# Design review: an antibody Fv against an aminomethyltransferase C-terminal domain protein

The target is a bacterial aminomethyltransferase C-terminal domain-containing protein, and the sequence used may be just one domain of it.

Target sequence: MQGVQMAGKRLPLPGTKVYVEGREVGEVSSGVFSPMLDCGIAFAFVDSSIPLGTPCTLELRGRHEPATIVSKRFLKKAKS

Starting Fv: VH: EVQLQESGPSLVKPSQTLSLTCSVTGVSISSYVANWIRKFPGNKFEYMGYIFSSGGAYYNPSLKSRISFTRDTSKNQFYLKLNSVTTEDTATYYCAIEAAYIWGAGTTVTVSS VL: DVVMTQSPVSLPVSLGDQASISCRSSQSLVYYNGVNYLHWFLQKPGQSPKLLIYKGSNRASGVPDRFSGSGSGTDFTFKISRVEAEDLGVYFCFQYMAEPFTFGGGTKLEIK

Structure prediction before any mutation:
Amino acid sequence: MQGVQMAGKRLPLPGTKVYVEGREVGEVSSGVFSPMLDCGIAFAFVDSSIPLGTPCTLELRGRHEPATIVSKRFLKKAKS
Amino acid sequence: EVQLQESGPSLVKPSQTLSLTCSVTGVSISSYVANWIRKFPGNKFEYMGYIFSSGGAYYNPSLKSRISFTRDTSKNQFYLKLNSVTTEDTATYYCAIEAAYIWGAGTTVTVSS
Amino acid sequence: DVVMTQSPVSLPVSLGDQASISCRSSQSLVYYNGVNYLHWFLQKPGQSPKLLIYKGSNRASGVPDRFSGSGSGTDFTFKISRVEAEDLGVYFCFQYMAEPFTFGGGTKLEIK
Repeated sequence: MQGVQMAGKRLPLPGTKVYVEGREVGEVSSGVFSPMLDCGIAFAFVDSSIPLGTPCTLELRGRHEPATIVSKRFLKKAKS
Repeated sequence: EVQLQESGPSLVKPSQTLSLTCSVTGVSISSYVANWIRKFPGNKFEYMGYIFSSGGAYYNPSLKSRISFTRDTSKNQFYLKLNSVTTEDTATYYCAIEAAYIWGAGTTVTVSS
Repeated sequence: DVVMTQSPVSLPVSLGDQASISCRSSQSLVYYNGVNYLHWFLQKPGQSPKLLIYKGSNRASGVPDRFSGSGSGTDFTFKISRVEAEDLGVYFCFQYMAEPFTFGGGTKLEIK
């Protein structure tokens, strides 16, 4: 399990699909707004071959919403 | 070895519905986002929209009332329907996957009475 | 929509010349992570588009190193260090930062 850091403030729901270069690579397990980062963050199951820092998108409201693959440790710190 | 091939009518009359099929070989479409792009006479491209592996779709607002995308993983195919065509819809139509890294060969559609 | 302004429209060259193509976007194509959401394609006569440069500066697999891309944000440049006959065709920039995604108007690379 890794994480995603959203470019914006939208919160992904559980089950939201994660894409890298137009290929589904994972899905969100939980999401929350991070006041520290002023953006949405999420824990996600992501293909382990995808490097940290890789740009990705989440399917939100029928559109690609930009995000970045981040470590689980980073997300735990950002949660509060 | 991944290949995409568009198929459908080469001639459609105005006011009819254009239906195109994108057939994919070399990979299962189950996890791929599909993109539809067309090229007008005069080398002008228009991005038409995409369909997620979930089945959710985005349509270019210029086409939103007239266009729909579907997919069939058992046939390994993506589909485009464009309603109420006019001569302005004459173009070469492409499907693409992997963020437009891999394109089909294209199919030319003429809208004429 | 993001407007992609590509210049020149036509680029006549002799074989062995350098070639340079400009693409300017009406808004930034870079996220906070430094990634530029811009591709360069070549379409040769009778063929579908082929990706040459992705994310502004990365060569696609199998693309010779005489092809390069540079720039960031709103200003992007595509270069061929030494034009070969197989390089002739129409070059397009393409942004995939903001929907609807958009293409430049194309640059036709042709022999003088």

The site is mostly strand, including Tyr19, Arg23, Glu24, Pro55, Glu59, Arg63, His64 and Pro66, with Ala7, Glu21, Gly22 and Gly62 in loops. Binder residues carry H: or L: for the heavy or light chain, numbered sequentially along each, and unprefixed residues belong to the target.

All structures and changes in binding here come from prediction, not measurement. Each candidate is made from and compared with the template, the best design so far.

## 1. L:Y31F + L:V35L

Predicted binding for L:Y31F + L:V35L is on a par with the template's. In CDR-L1, L:Phe31 rests against Pro66 as the tyrosine does, and L:Leu35 takes over the valine's contact with Pro55. Both prolines keep a nonpolar partner, so the lost hydroxyl and added bulk seem to matter little. Neither edit is kept.

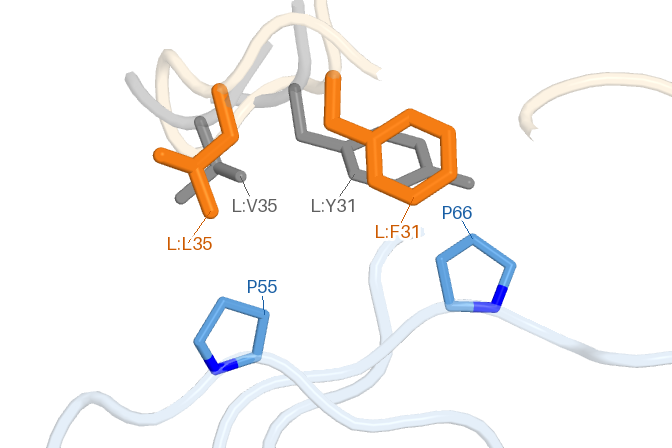
L:Y31F + L:V35L beside Pro55 and Pro66, with old side chains gray, new ones orange and target residues blue. Here and below, any dashes link polar atoms that lie close in one sampled model; the description keeps to bonds found in a majority of the models.

## 2. H:S54R + L:Y31N + L:E99L

This candidate's affinity is estimated to be far lower than the template's. No reliable bound structure emerges. The edits replace the CDR-H2 serine that hydrogen-bonds to Glu59, the ring against Pro66, and a CDR-L3 acid at the fringe of Arg63 and His64. Any of them could contribute, and all are dropped.

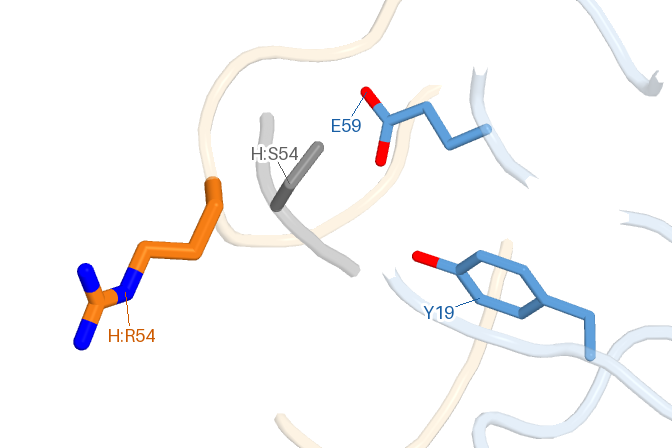
H:S54R overlaid on the template's pose, near Tyr19 and Glu59.

## 3. H:S53R

With H:S53R, predicted binding weakens sharply. In the template, H:Ser53 hydrogen-bonds to Tyr19 and Glu24 through its hydroxyl, and to Tyr19 through its backbone. Arginine might seem a good partner for Glu24, but the candidate cannot be placed with confidence. A long side chain probably cannot reproduce the serine's short-range bonds, and the serine stays.

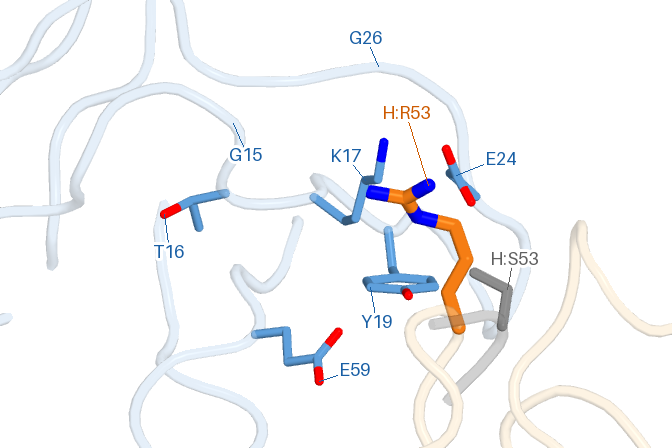
H:S53R superimposed on the template's pose, near Lys17, Tyr19, Glu24 and Glu59.

## 4. H:S54K + L:V35W + L:E99T

Of the template and this candidate, the template is predicted to bind far better, and it stands. Lysine replaces the serine bonded to Glu59, tryptophan puts a large ring where valine meets Pro55, and threonine removes the acid near Arg63. Crowding is plausible, but without a dependable pose the loss cannot be traced to one edit.

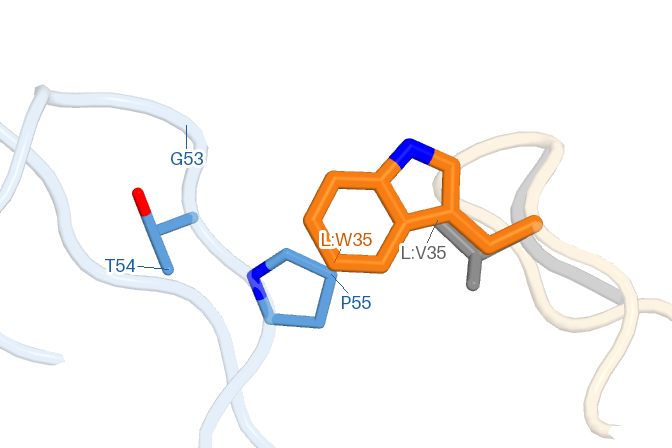
L:V35W laid over the template's pose, beside Gly53, Thr54 and Pro55.

## 5. H:S53A + H:Y101A

The edits are H:S53A + H:Y101A, and the predicted outcome is a steep decline. The binding mode becomes uncertain. Alanine lacks the hydroxyl that links H:Ser53 to Tyr19 and Glu24, a likely cost. H:Tyr101 in CDR-H3 only grazes Glu21, but its ring could support the loop, so the cause remains open. Both edits are discarded.

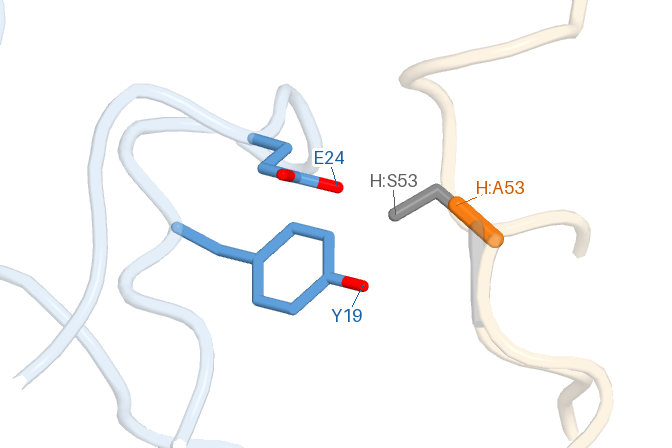
H:S53A beside Tyr19 and Glu24.

## 6. H:V33H + H:Y50Q + L:Y32S

This candidate's engagement with the target is predicted to fade greatly, and the template is unchanged. H:Val33 lies against Tyr19 and Gly22, with a main-chain hydrogen bond to the latter. H:Tyr50 leans on His64 and bonds to its backbone, while L:Tyr32 covers Ala7. Putting more polar residues at all these spots may strip away too much packing, though no convincing complex is available to show it.

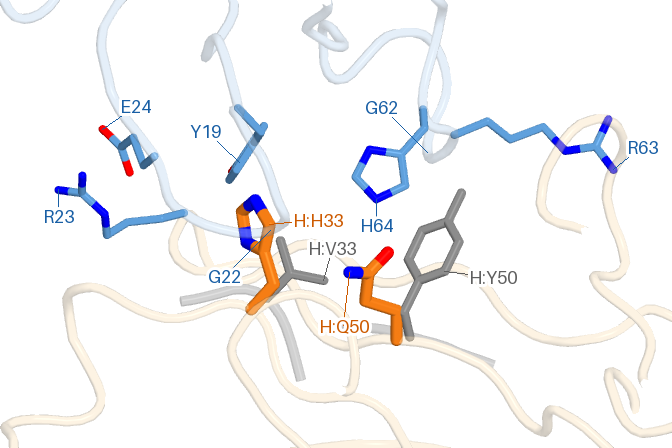
H:V33H + H:Y50Q overlaid on the template's pose, near Tyr19, Gly22, Arg63 and His64.

## 7. L:Y32F

For L:Y32F, computed binding matches the template's. The phenylalanine keeps the Ala7 contact and also reaches Met6, while L:Tyr31 picks up Ala7 and H:Tyr50 meets Arg63. The hydroxyl appears dispensable, but the extra contacts bring no clear benefit, so the edit is not adopted.

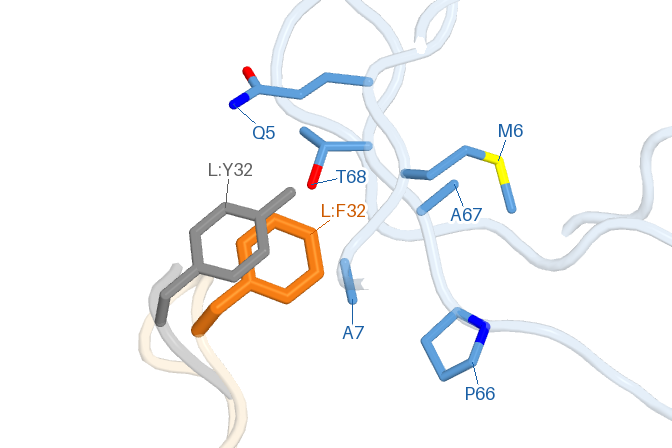
L:Y32F among Gln5, Met6, Ala7, Pro66, Ala67 and Thr68.

## 8. H:S31K

The affinity of H:S31K is estimated to be higher than the template's. H:Ser31 in CDR-H1 holds Glu24 only through a backbone-to-backbone hydrogen bond. Lysine preserves that bond, lays its chain along Glu24 and forms a salt bridge with it. The gain probably comes from adding a complementary charge without giving anything up. This candidate becomes the template.

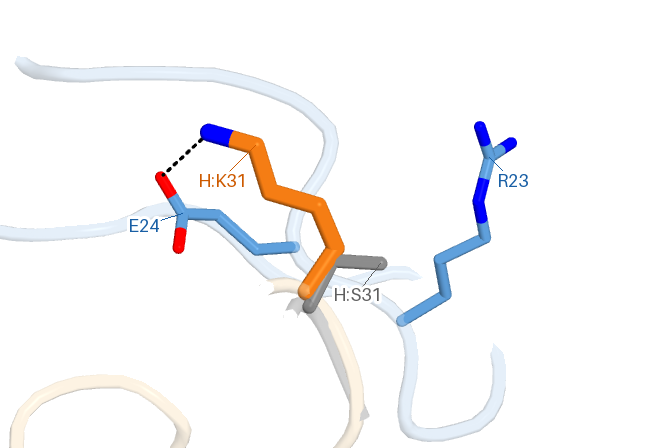
H:S31K beside Arg23 and Glu24.

## 9. H:F52R + H:S54G

With H:F52R + H:S54G, predicted binding falls by a wide margin. No trustworthy pose is found. H:Phe52 normally sits among Tyr19, Glu59, Gly62, Arg63 and His64, where an arginine could be repelled by Arg63. Glycine also gives up the H:Ser54 bond to Glu59. The effects cannot be separated, and neither edit is retained.

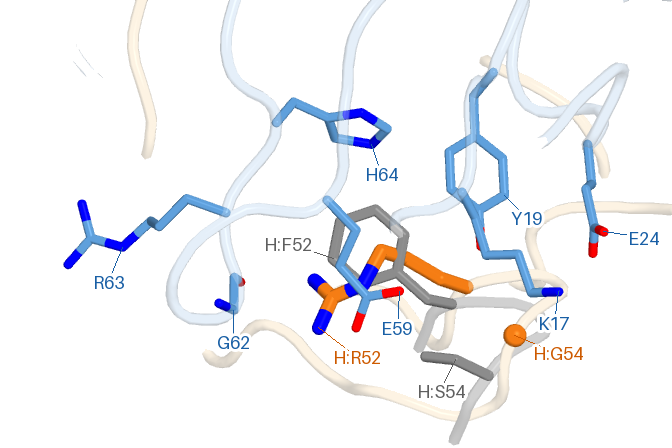
H:F52R + H:S54G superimposed on the template's pose, near Tyr19, Glu59, Gly62, Arg63 and His64.

## 10. H:S53D

Between the template and H:S53D, the expected better binder is the template, by far. Aspartate cannot donate a hydrogen bond as the serine hydroxyl does, and it brings negative charge toward Glu24. The candidate has no well-defined pose and is dropped. With arginine also doing poorly, the position seems to need serine's small size and hydroxyl.

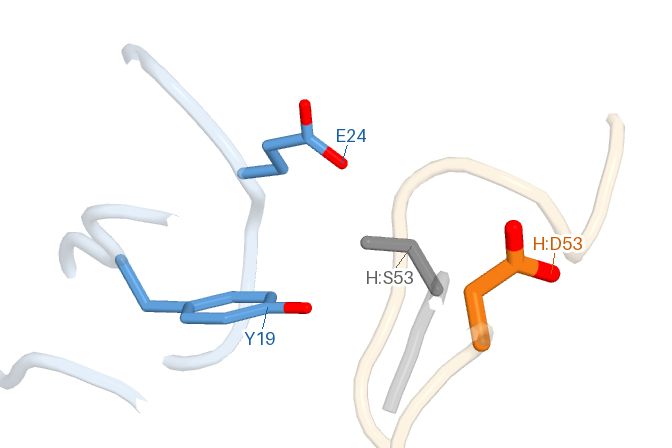
H:S53D next to Tyr19 and Glu24.

## 11. H:S54R

The edit is H:S54R, now alone, and the predicted outcome is a decline. The serine's hydrogen bond to Glu59 disappears. Arginine forms a salt bridge with Glu24, but also presses against the like-charged Lys17, and H:Ser53 loses its backbone bond to Tyr19. The new bridge apparently cannot pay for the repulsion and lost bonding, so H:Ser54 stays.

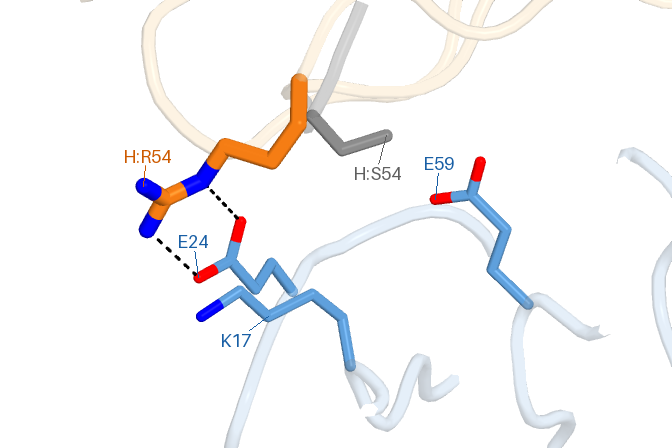
H:S54R among Lys17, Glu24 and Glu59.

## 12. L:Y32F + L:E99D

With L:Y32F + L:E99D, engagement with the target is predicted to strengthen. L:Phe32 gives up a hydrogen bond that the tyrosine makes to Thr68 in this template, and spreads from Ala7 onto Gln5 and Met6. L:Asp99 only skims Arg63, and H:Tyr50 gains contact with that arginine.

L:Y32F alone is neutral on the earlier template, which hints at a role for the aspartate or the combination, but the contacts do not settle it. Both edits enter the template.

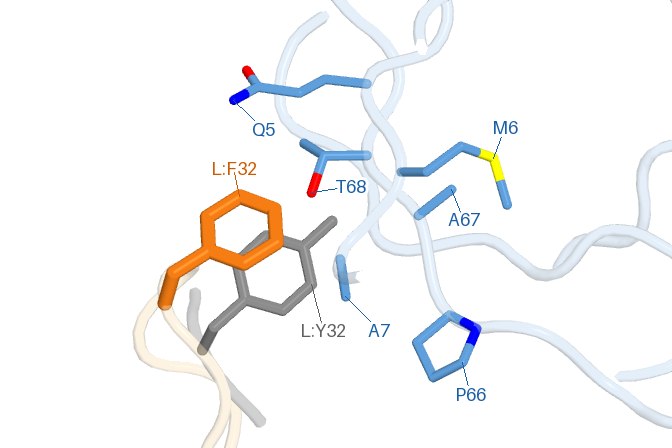
L:Y32F near Gln5, Met6, Ala7 and Thr68.

## 13. L:Y31H

Modelled binding for L:Y31H is level with the template's. Histidine keeps the tyrosine's Pro66 contact but loses Ala7. Meanwhile L:Phe32 reaches Ala67, and L:Asp99 closes on Arg63 in a salt bridge. These shifts may offset one another, and the template keeps L:Tyr31.

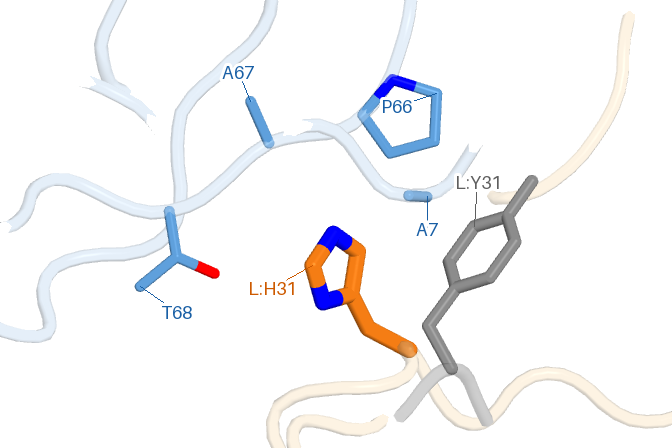
L:Y31H near Ala7, Pro66, Ala67 and Thr68.

## 14. H:S53R

On the current template, H:S53R is estimated to have far lower affinity. The serine bonded to Tyr19 and Glu24 is again replaced, and again the docking is unresolved. The edits gathered elsewhere do not seem to relax this position's requirements, and the candidate is set aside.

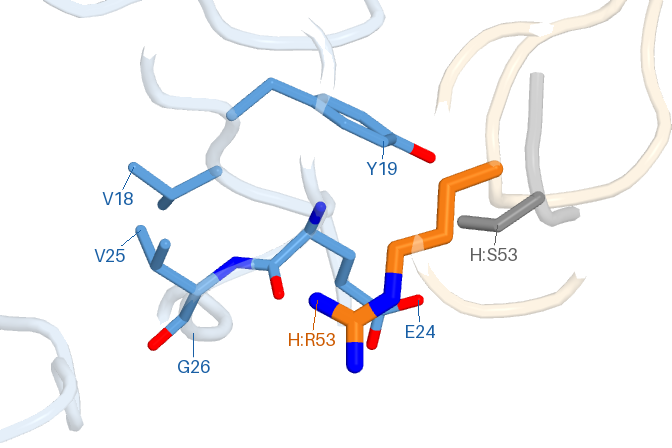
H:S53R laid over the template's pose, near Tyr19, Glu24 and Val25.

## 15. H:F52N + L:Y31H

With H:F52N + L:Y31H, predicted binding holds steady. H:Asn52 trades the ring's broad packing for hydrogen bonds to Glu59, His64 and the Gly62 backbone, while L:His31 keeps Pro66 but not Ala7. L:Asp99 pairs with Arg63, H:Tyr50 loses touch with it, and the H:Ser53 backbone bond to Tyr19 goes. Gains and losses appear to balance, and neither edit is taken up.

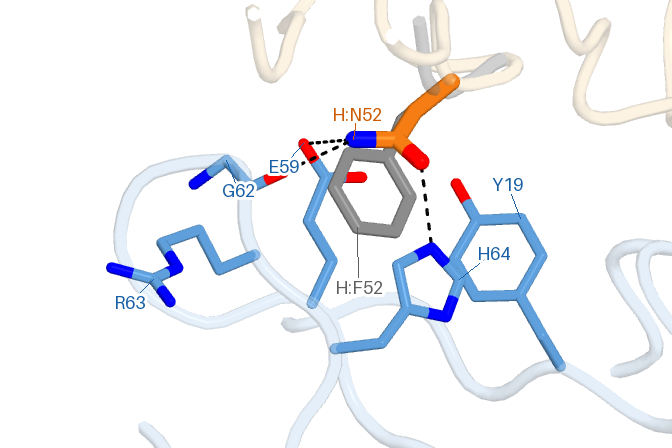
H:F52N among Tyr19, Glu59, Gly62, Arg63 and His64.

## 16. H:F52N

Of the template and H:F52N alone, neither is predicted to be the better binder. The asparagine makes the same hydrogen bonds, the L:Asp99 salt bridge appears, and the H:Ser53 backbone bond is again lost. This patch seems to accept either an aromatic cover or a small amide that satisfies its polar groups. The template is unchanged.

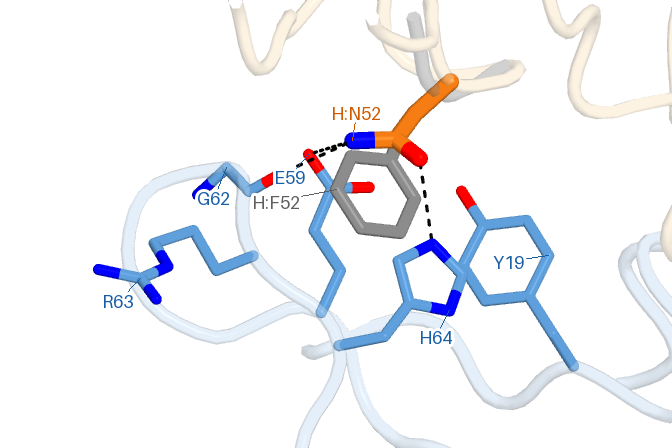
H:F52N with Glu59, Gly62 and His64, alongside Tyr19 and Arg63.

## 17. H:F52N + H:E98G + H:Y101H

The edits are H:F52N + H:E98G + H:Y101H, and the predicted outcome is an improvement. H:Asn52 bonds as before. H:His101 lies against Glu21 and hydrogen-bonds to it, where the tyrosine has no stable contact. H:Gly98, like the glutamate it replaces, is only marginally in touch with Glu21 and Gly22, but removing that acid may ease repulsion.

L:Tyr96 also gains a hydrogen bond and packing with Glu21, while L:Lys55 trades its salt bridge there for simple contact. H:Tyr50 loses Arg63 and its bond to the His64 backbone. Since H:F52N alone is neutral, the gain probably involves one or both CDR-H3 edits. All three are kept.

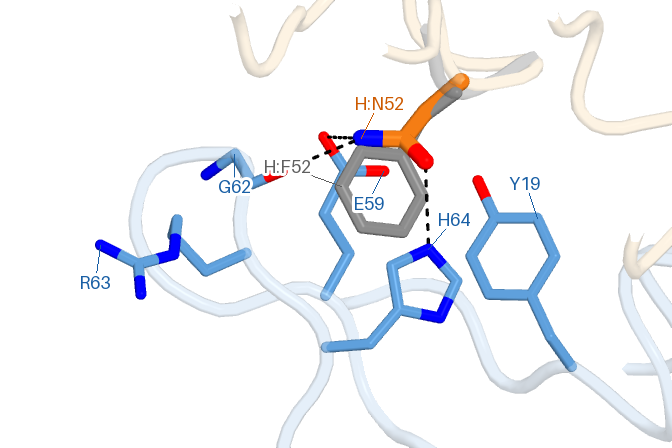
H:F52N surrounded by Tyr19, Glu59, Gly62, Arg63 and His64.

## What this target wants

The best design is candidate 17, carrying H:S31K + H:F52N + H:E98G + H:Y101H + L:Y32F + L:E99D. It is predicted to bind far better than the starting Fv, with a confidently modelled interface.

Final Fv: VH: EVQLQESGPSLVKPSQTLSLTCSVTGVSISKYVANWIRKFPGNKFEYMGYINSSGGAYYNPSLKSRISFTRDTSKNQFYLKLNSVTTEDTATYYCAIGAAHIWGAGTTVTVSS VL: DVVMTQSPVSLPVSLGDQASISCRSSQSLVYFNGVNYLHWFLQKPGQSPKLLIYKGSNRASGVPDRFSGSGSGTDFTFKISRVEAEDLGVYFCFQYMADPFTFGGGTKLEIK

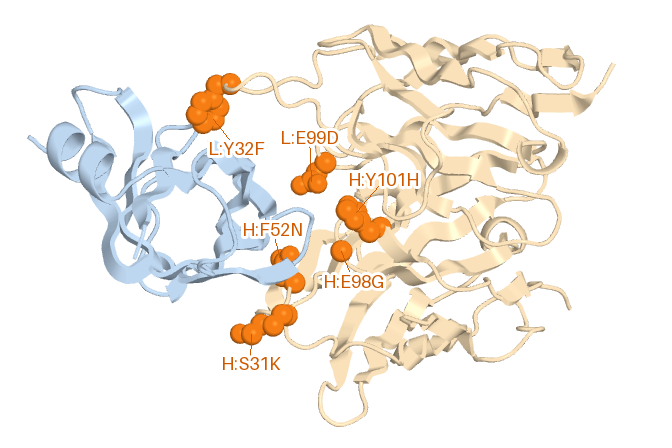
The whole final complex, with the target pale blue, the binder pale orange and side chains that differ from the start as orange spheres.

The predictions favor hydrogen-bond donors matched to the target's glutamates. H:Ser53 serves Glu24 and Tyr19, H:Ser54 serves Glu59, and H:Lys31 adds a salt bridge to Glu24, the only gain isolated to one edit. Glu21 is held by H:His101, L:Tyr96 and the H:Ala99 backbone, with no acid left at H:98. H:52 takes either phenylalanine or asparagine.

Around these, the favored design keeps H:Val33 against Tyr19 and Gly22, and H:Tyr32, H:Tyr50 and H:Tyr58 against Arg23, His64 and Arg63 respectively. L:Asp99 pairs with Arg63. CDR-L1 suits rings at L:31 and L:32 over Pro66, Ala7 and Met6, and a modest aliphatic side chain at L:35 against Pro55.

The predictions argue most clearly against replacing H:Ser53, especially with a charged residue, and against arginine at H:54, near Lys17. Changing several packing residues to polar ones at once also fares poorly. Added positive charge is favored where it reaches an acid while leaving existing hydrogen bonds intact.